User: The target is a DUF416 family protein: MDSIDDPLAPWRELEAQREALPLEDQAVFILICVESILSMHPARDAAGQEFLHAIWDAIGADRSELSTIAEALAQRPDIDDHDELAALLHAVEALRGSHVAATWGARRLSDDAYERIPRDGSDPFFPPLADDTTHEVVQDELRWQRSVLASLSVGDRAARIADLRAQAQARGAASHQGDPQ

The starting minibinder is: SREEIDRALEAVLERNDEVLERAKGKLSPKRRRRFRRWFMFWFETSRTSRDEEEARRSLAVAEAHVREFEAAVG

All structures and outcomes here are computed, from predictions assessed at the binding interface, rather than measured.

The first trial is R37M. Binder R37 forms salt bridges with target D111 and E115 and rests against Y114. What happens?

Advisor: It scores far below the start, and the binder cannot be placed reliably. Methionine is long but neutral, so the missing salt bridges are the likely cause.

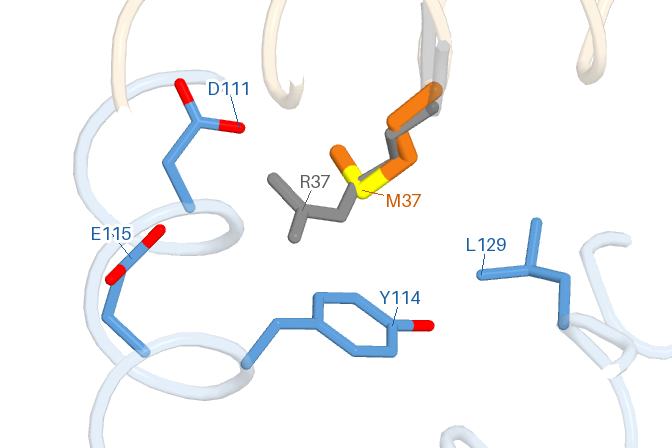
R37M, with the old side chain gray, the new one orange, and target D111, Y114, E115 and L129 blue. The close-ups each come from a single predicted structure, whose polar contacts are dashed; only those that persist from model to model count as bonds in the text.

User: Binder R31 forms a salt bridge with target D80. What about R31Y?

Advisor: This scores far below the start, with no dependable binding arrangement. Tyrosine presumably cannot replace the charge pairing with D80.

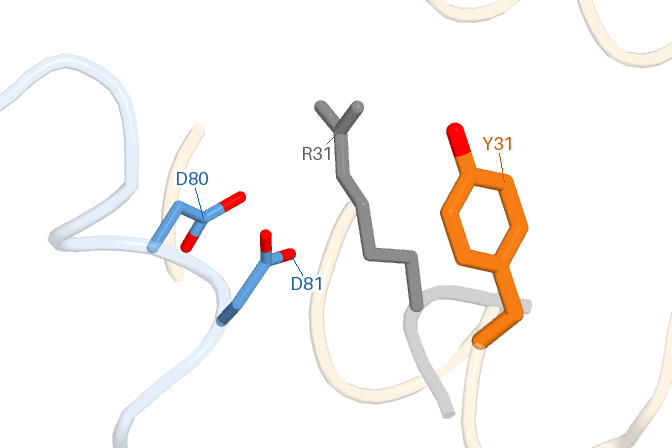
R31Y beside target D80 and D81.

User: And F41Q with W42Q? Binder F41 lies against target L8 and R12, with a backbone hydrogen bond to R12, while W42 grazes target R107.

Advisor: The pair scores far below the start, and its placement is uncertain. Losing aromatic packing may explain this, though neither replacement can be blamed alone.

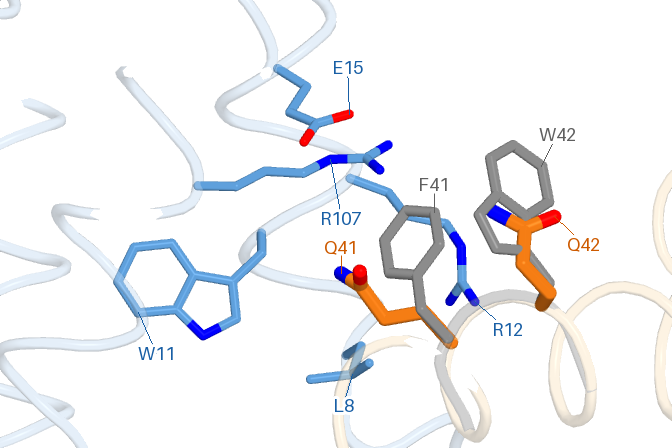
F41Q and W42Q, overlaid on the earlier pose, with target L8, R12 and R107.

User: How does R37I fare, replacing the arginine that bridges target D111 and E115?

Advisor: It scores far below the start, without a clear docking position. Like methionine, isoleucine is hydrophobic, and this acidic patch appears to need positive charge.

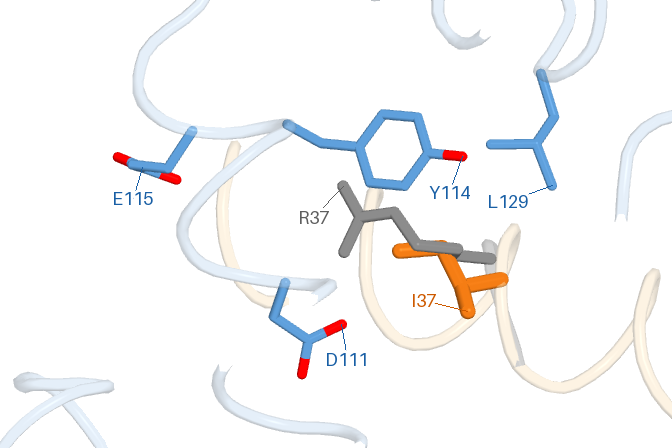
R37I near target D111, Y114 and E115.

User: Binder R34 pairs with target D80, hydrogen-bonds to its backbone, and touches D111 and the similarly charged R108. What does R34I do?

Advisor: The variant scores far below the start and has no trustworthy pose. The bonds to D80 probably outweigh any repulsion from R108.

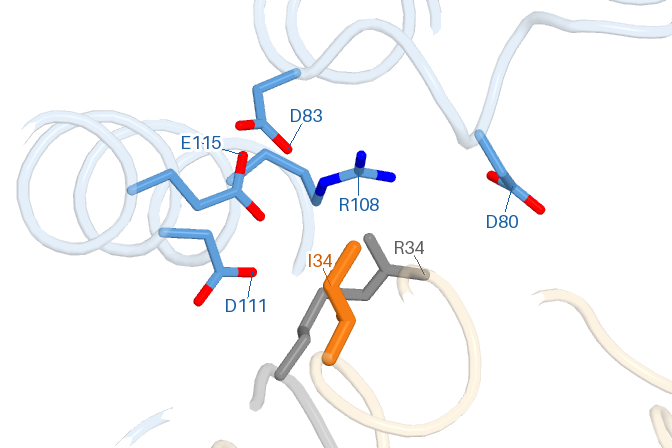
R34I among target D80, R108 and D111.

User: What about K30Y with R36P? Binder K30 pairs with target D83, hydrogen-bonds to the D81 backbone and touches E115. Binder R36 leans on target F126.

Advisor: Together they score far below the start, leaving the binding geometry unresolved. Tyrosine removes a charge and proline may disrupt the binder's second helix; either could be responsible.

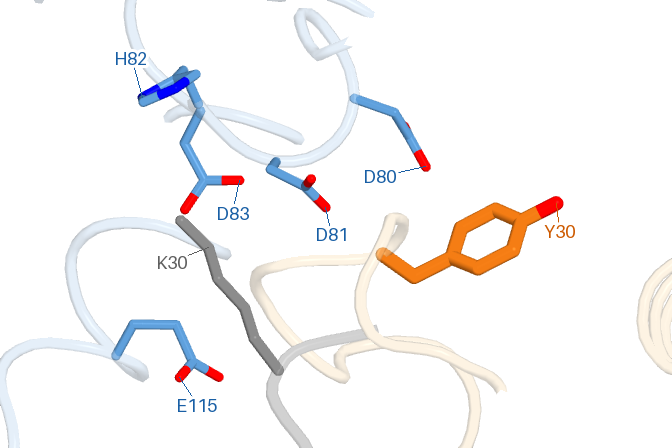
K30Y, overlaid on the earlier pose, with target D81, D83 and E115.

User: And K30R alone, at that same contact with target D81, D83 and E115?

Advisor: It scores above the start and becomes the current lead. Arginine keeps the D83 salt bridge and E115 contact but loses the backbone hydrogen bond. Binder R37, M40 and F41 gain packing against target L8, L129 and R107, respectively, so the benefit may arise elsewhere.

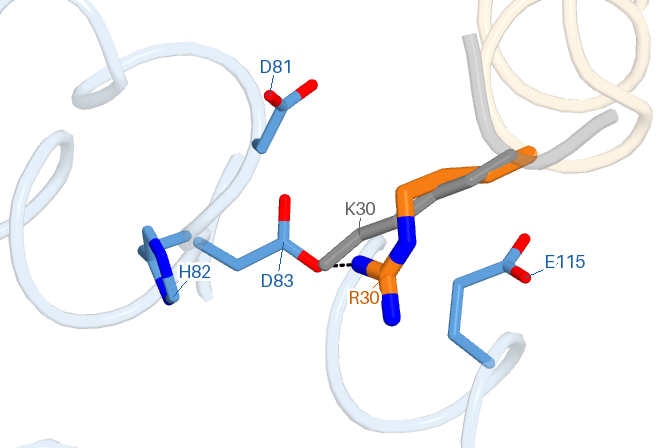
K30R beside target D81, D83 and E115.

User: Binder E44 sits against target D6, another negative residue. How does E44F compare?

Advisor: It scores above the current lead and is carried forward with K30R. F44 packs against target D6 and P7, although binder W38 loses some packing on target D111. Exchanging charge repulsion for a ring against this loop probably helps.

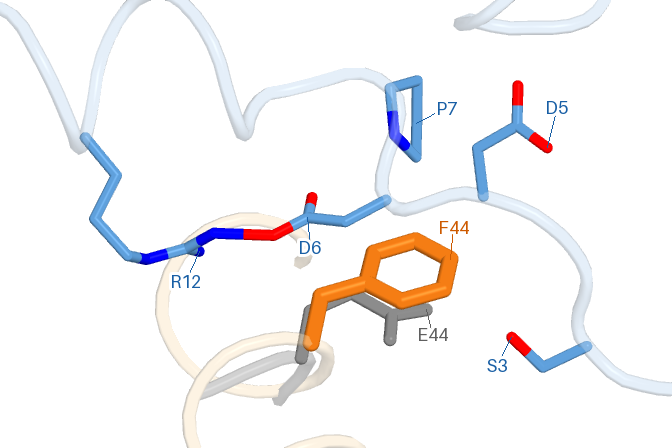
E44F near target D5, D6 and P7.

User: Binder R30 pairs with target D83 and touches E115. What if R30K restores lysine?

Advisor: It scores about level with the current lead, so R30 stays. Lysine keeps both contacts and regains the hydrogen bond to target D81, while binder R34 loses packing on target R108. With F44 present, either positive residue seems adequate.

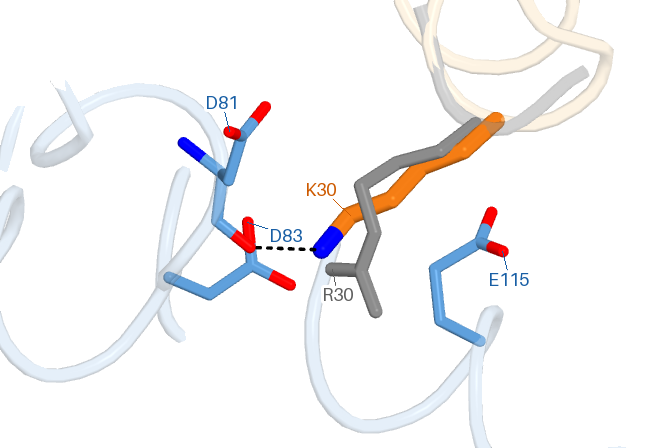
R30K with target D81, D83 and E115.

User: Binder F41 now touches target L8, R12, E15 and R107. What does F41V do?

Advisor: It scores far below the current lead. Valine still meets L8 and R12 but loses E15, R107 and the backbone hydrogen bond to R12. It is probably too small to span this site between target helices.

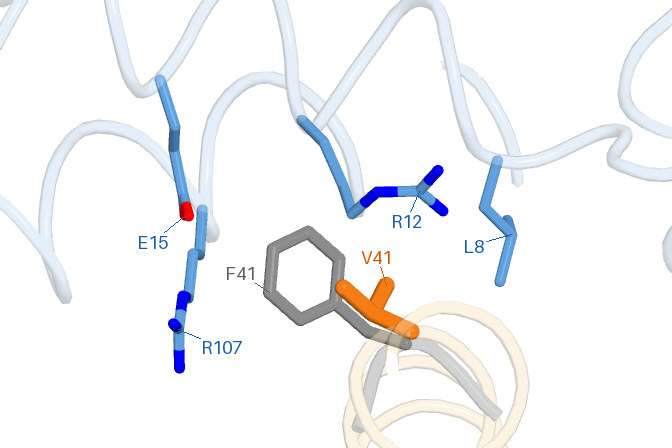
F41V among target L8, R12, E15 and R107.

User: Binder W38 rests on target R107 and S110 and hydrogen-bonds to D111. How about W38N?

Advisor: That scores below the current lead. Asparagine makes no lasting target contact, suggesting that hydrogen-bonding ability is insufficient without tryptophan's reach and broad surface.

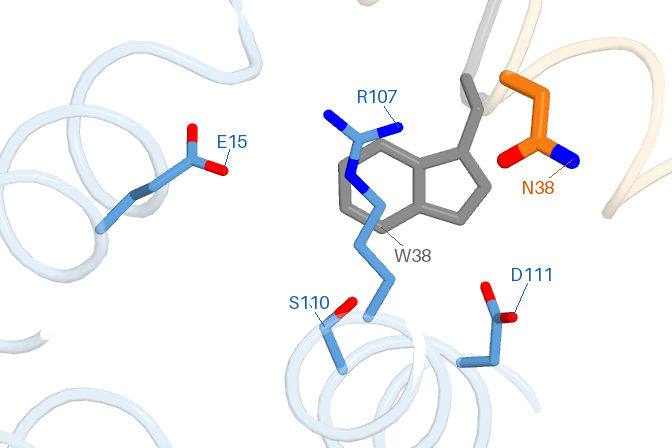
W38N near target R107, S110 and D111.

User: What about R33M with R37W? Binder R33 pairs with target E115 and touches R119 and F126; binder R37 bridges target D111 and E115.

Advisor: The combination scores far below the current lead, with no reliable placement. Removing positive charges that face E115 is a plausible cause, though tryptophan's bulk could also matter.

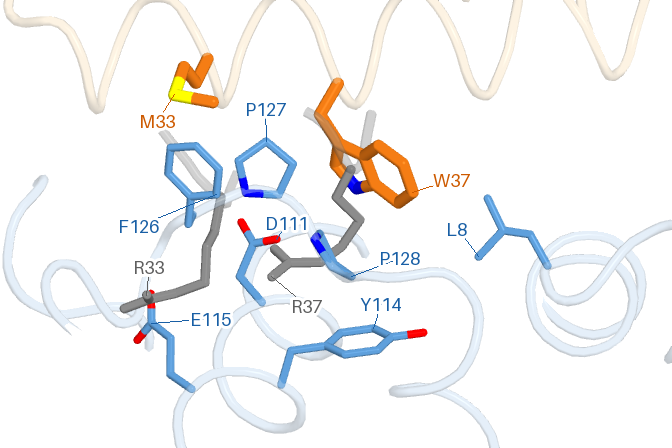
R33M and R37W with target D111, Y114, E115 and F126.

User: And M40L with F41D? Binder M40 touches target L129, while F41 spans target L8, R12, E15 and R107.

Advisor: These score far below the current lead. The binder shifts, and its R30 and R31 lose their salt bridges. L40 only brushes target L8 and L129. D41 keeps the backbone bond to target R12 and contact with R107, but brings negative charge near D111. Repulsion and reduced packing may both contribute.

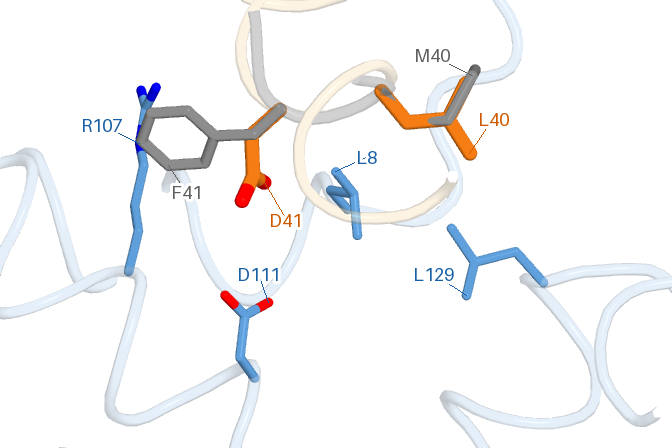
M40L and F41D, with the old binder overlaid on the new pose, near target L8, R107, D111 and L129.

User: What happens with R31F, at the salt bridge to target D80?

Advisor: It scores far below the current lead. Phenylalanine finds no stable partner, binder R34 loses its hydrogen bond to target D80, and binder R37 loses its bridge to target E115. As with tyrosine, a ring seems a poor substitute for charge.

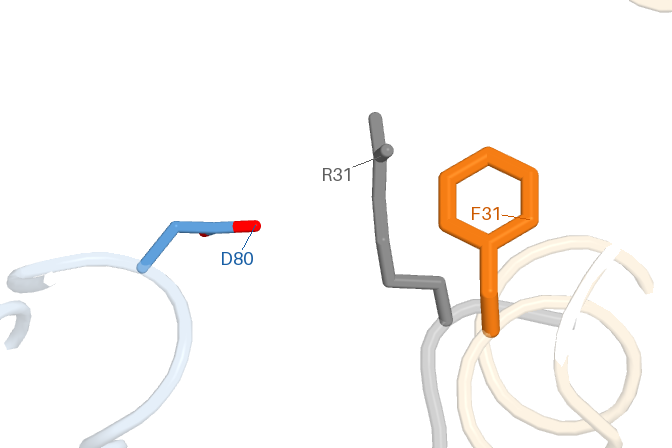
R31F beside target D80.

User: How about F41L with R47M? Binder F41 contacts target L8, R12, E15 and R107, while binder R47 has no consistent target contact.

Advisor: The pair scores far below the current lead. Leucine, like valine, retains only L8 and R12, and M47 remains unengaged. That resemblance points toward the lost ring, although R47M is not tested separately.

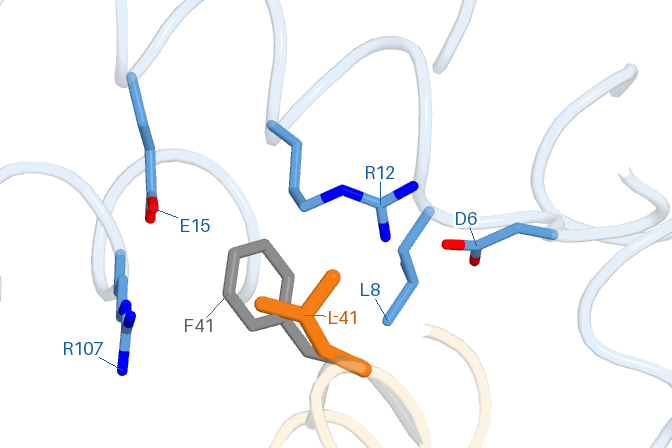
F41L among target L8, R12, E15 and R107.

User: Binder R34 now bridges target D80 and D83. What about R34N, together with R47T at the unengaged position?

Advisor: This variant scores far below the current lead. The pose moves, and N34 touches only target D111. Losing the salt bridges would fit the R34I result, though R47T may contribute.

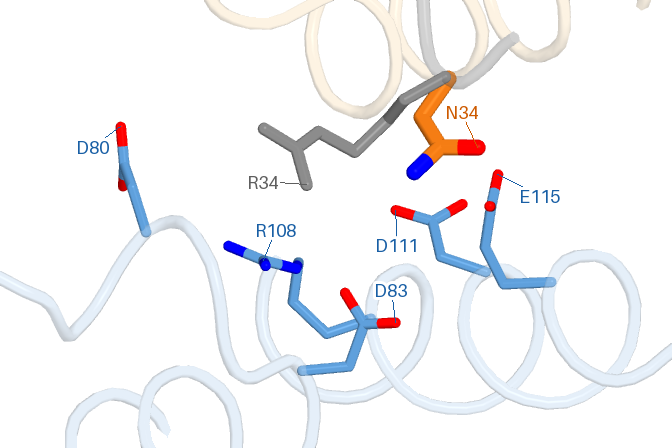
R34N near target D80, D83 and D111.

User: Binder R33 pairs with target E115 and lies against F126 and the positive R119. What does R33V do?

Advisor: It scores far below the current lead, and no convincing docked arrangement emerges. Arginine's reach and salt bridge apparently matter more than relieving repulsion from R119.

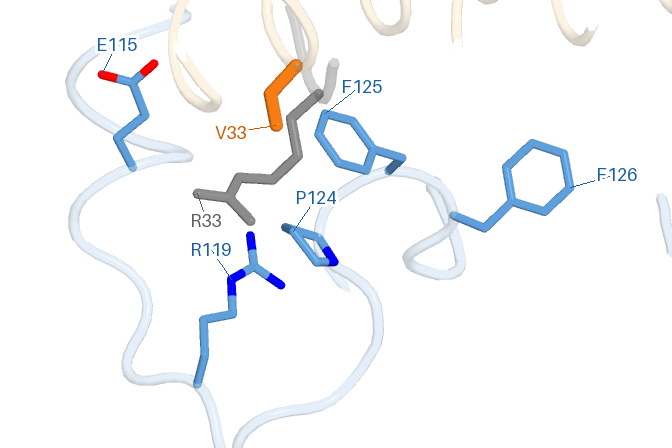
R33V with target E115, R119 and F126.

User: And R32I with W42E? Binder R32 rests on target F126, and W42 skims target R107.

Advisor: Together they score above the current lead, and both are kept. I32 packs against target F125, while E42 forms a salt bridge with target R107. Binder K24 gains contact with target F125 and F126, and binder P29 with F125. Loop packing, the new charge pair or both could explain the gain.

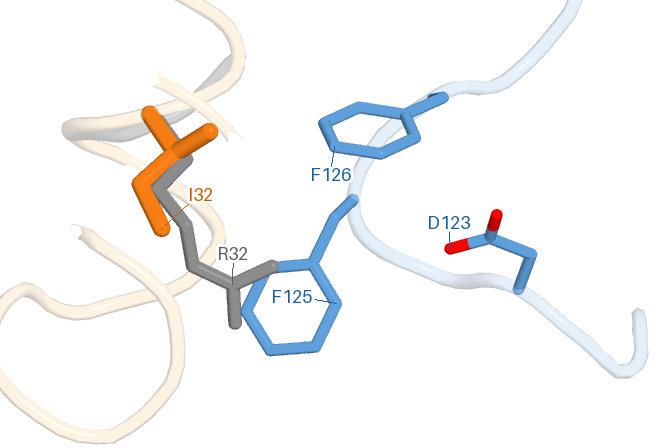
R32I beside target D123, F125 and F126.

User: Which design is best overall?

Advisor: The one carrying K30R, R32I, W42E and E44F scores far above the start and has a confidently predicted interface.

Its sequence is: SREEIDRALEAVLERNDEVLERAKGKLSPRRIRRFRRWFMFEFFTSRTSRDEEEARRSLAVAEAHVREFEAAVG

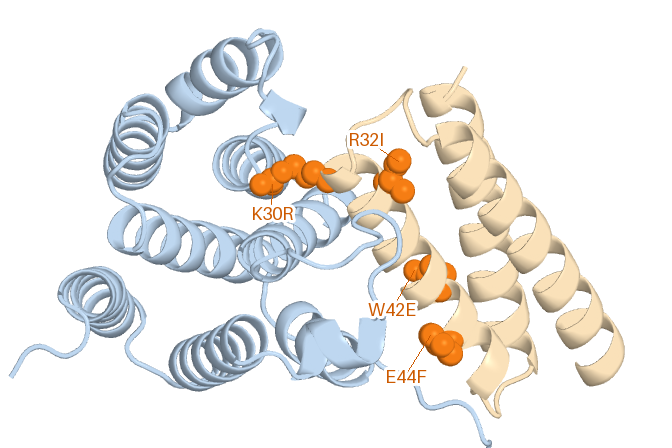
The final complex, with the target pale blue, the binder pale orange and side chains that differ from the start as orange spheres.

User: What does this target want from a binder?

Advisor: The predictions favor a helix combining positive charge with aromatic packing. Binder R31, R33, R34 and R37 meet the acidic patch formed by target D80, D83, D111 and E115, while binder position 30 accepts arginine or lysine when F44 is present.

Farther along, they favor large rings: W38 against target R107 and S110, F41 between target L8, R12, E15 and R107, and F44 on target D6 and P7. Hydrophobic I32 near target F125 and acidic E42 opposite target R107 are favored as a pair.

For stronger predicted binding, avoid neutral replacements at binder positions 31, 33, 34 and 37, smaller side chains at 38 and 41, and negative charge at 44 beside target D6.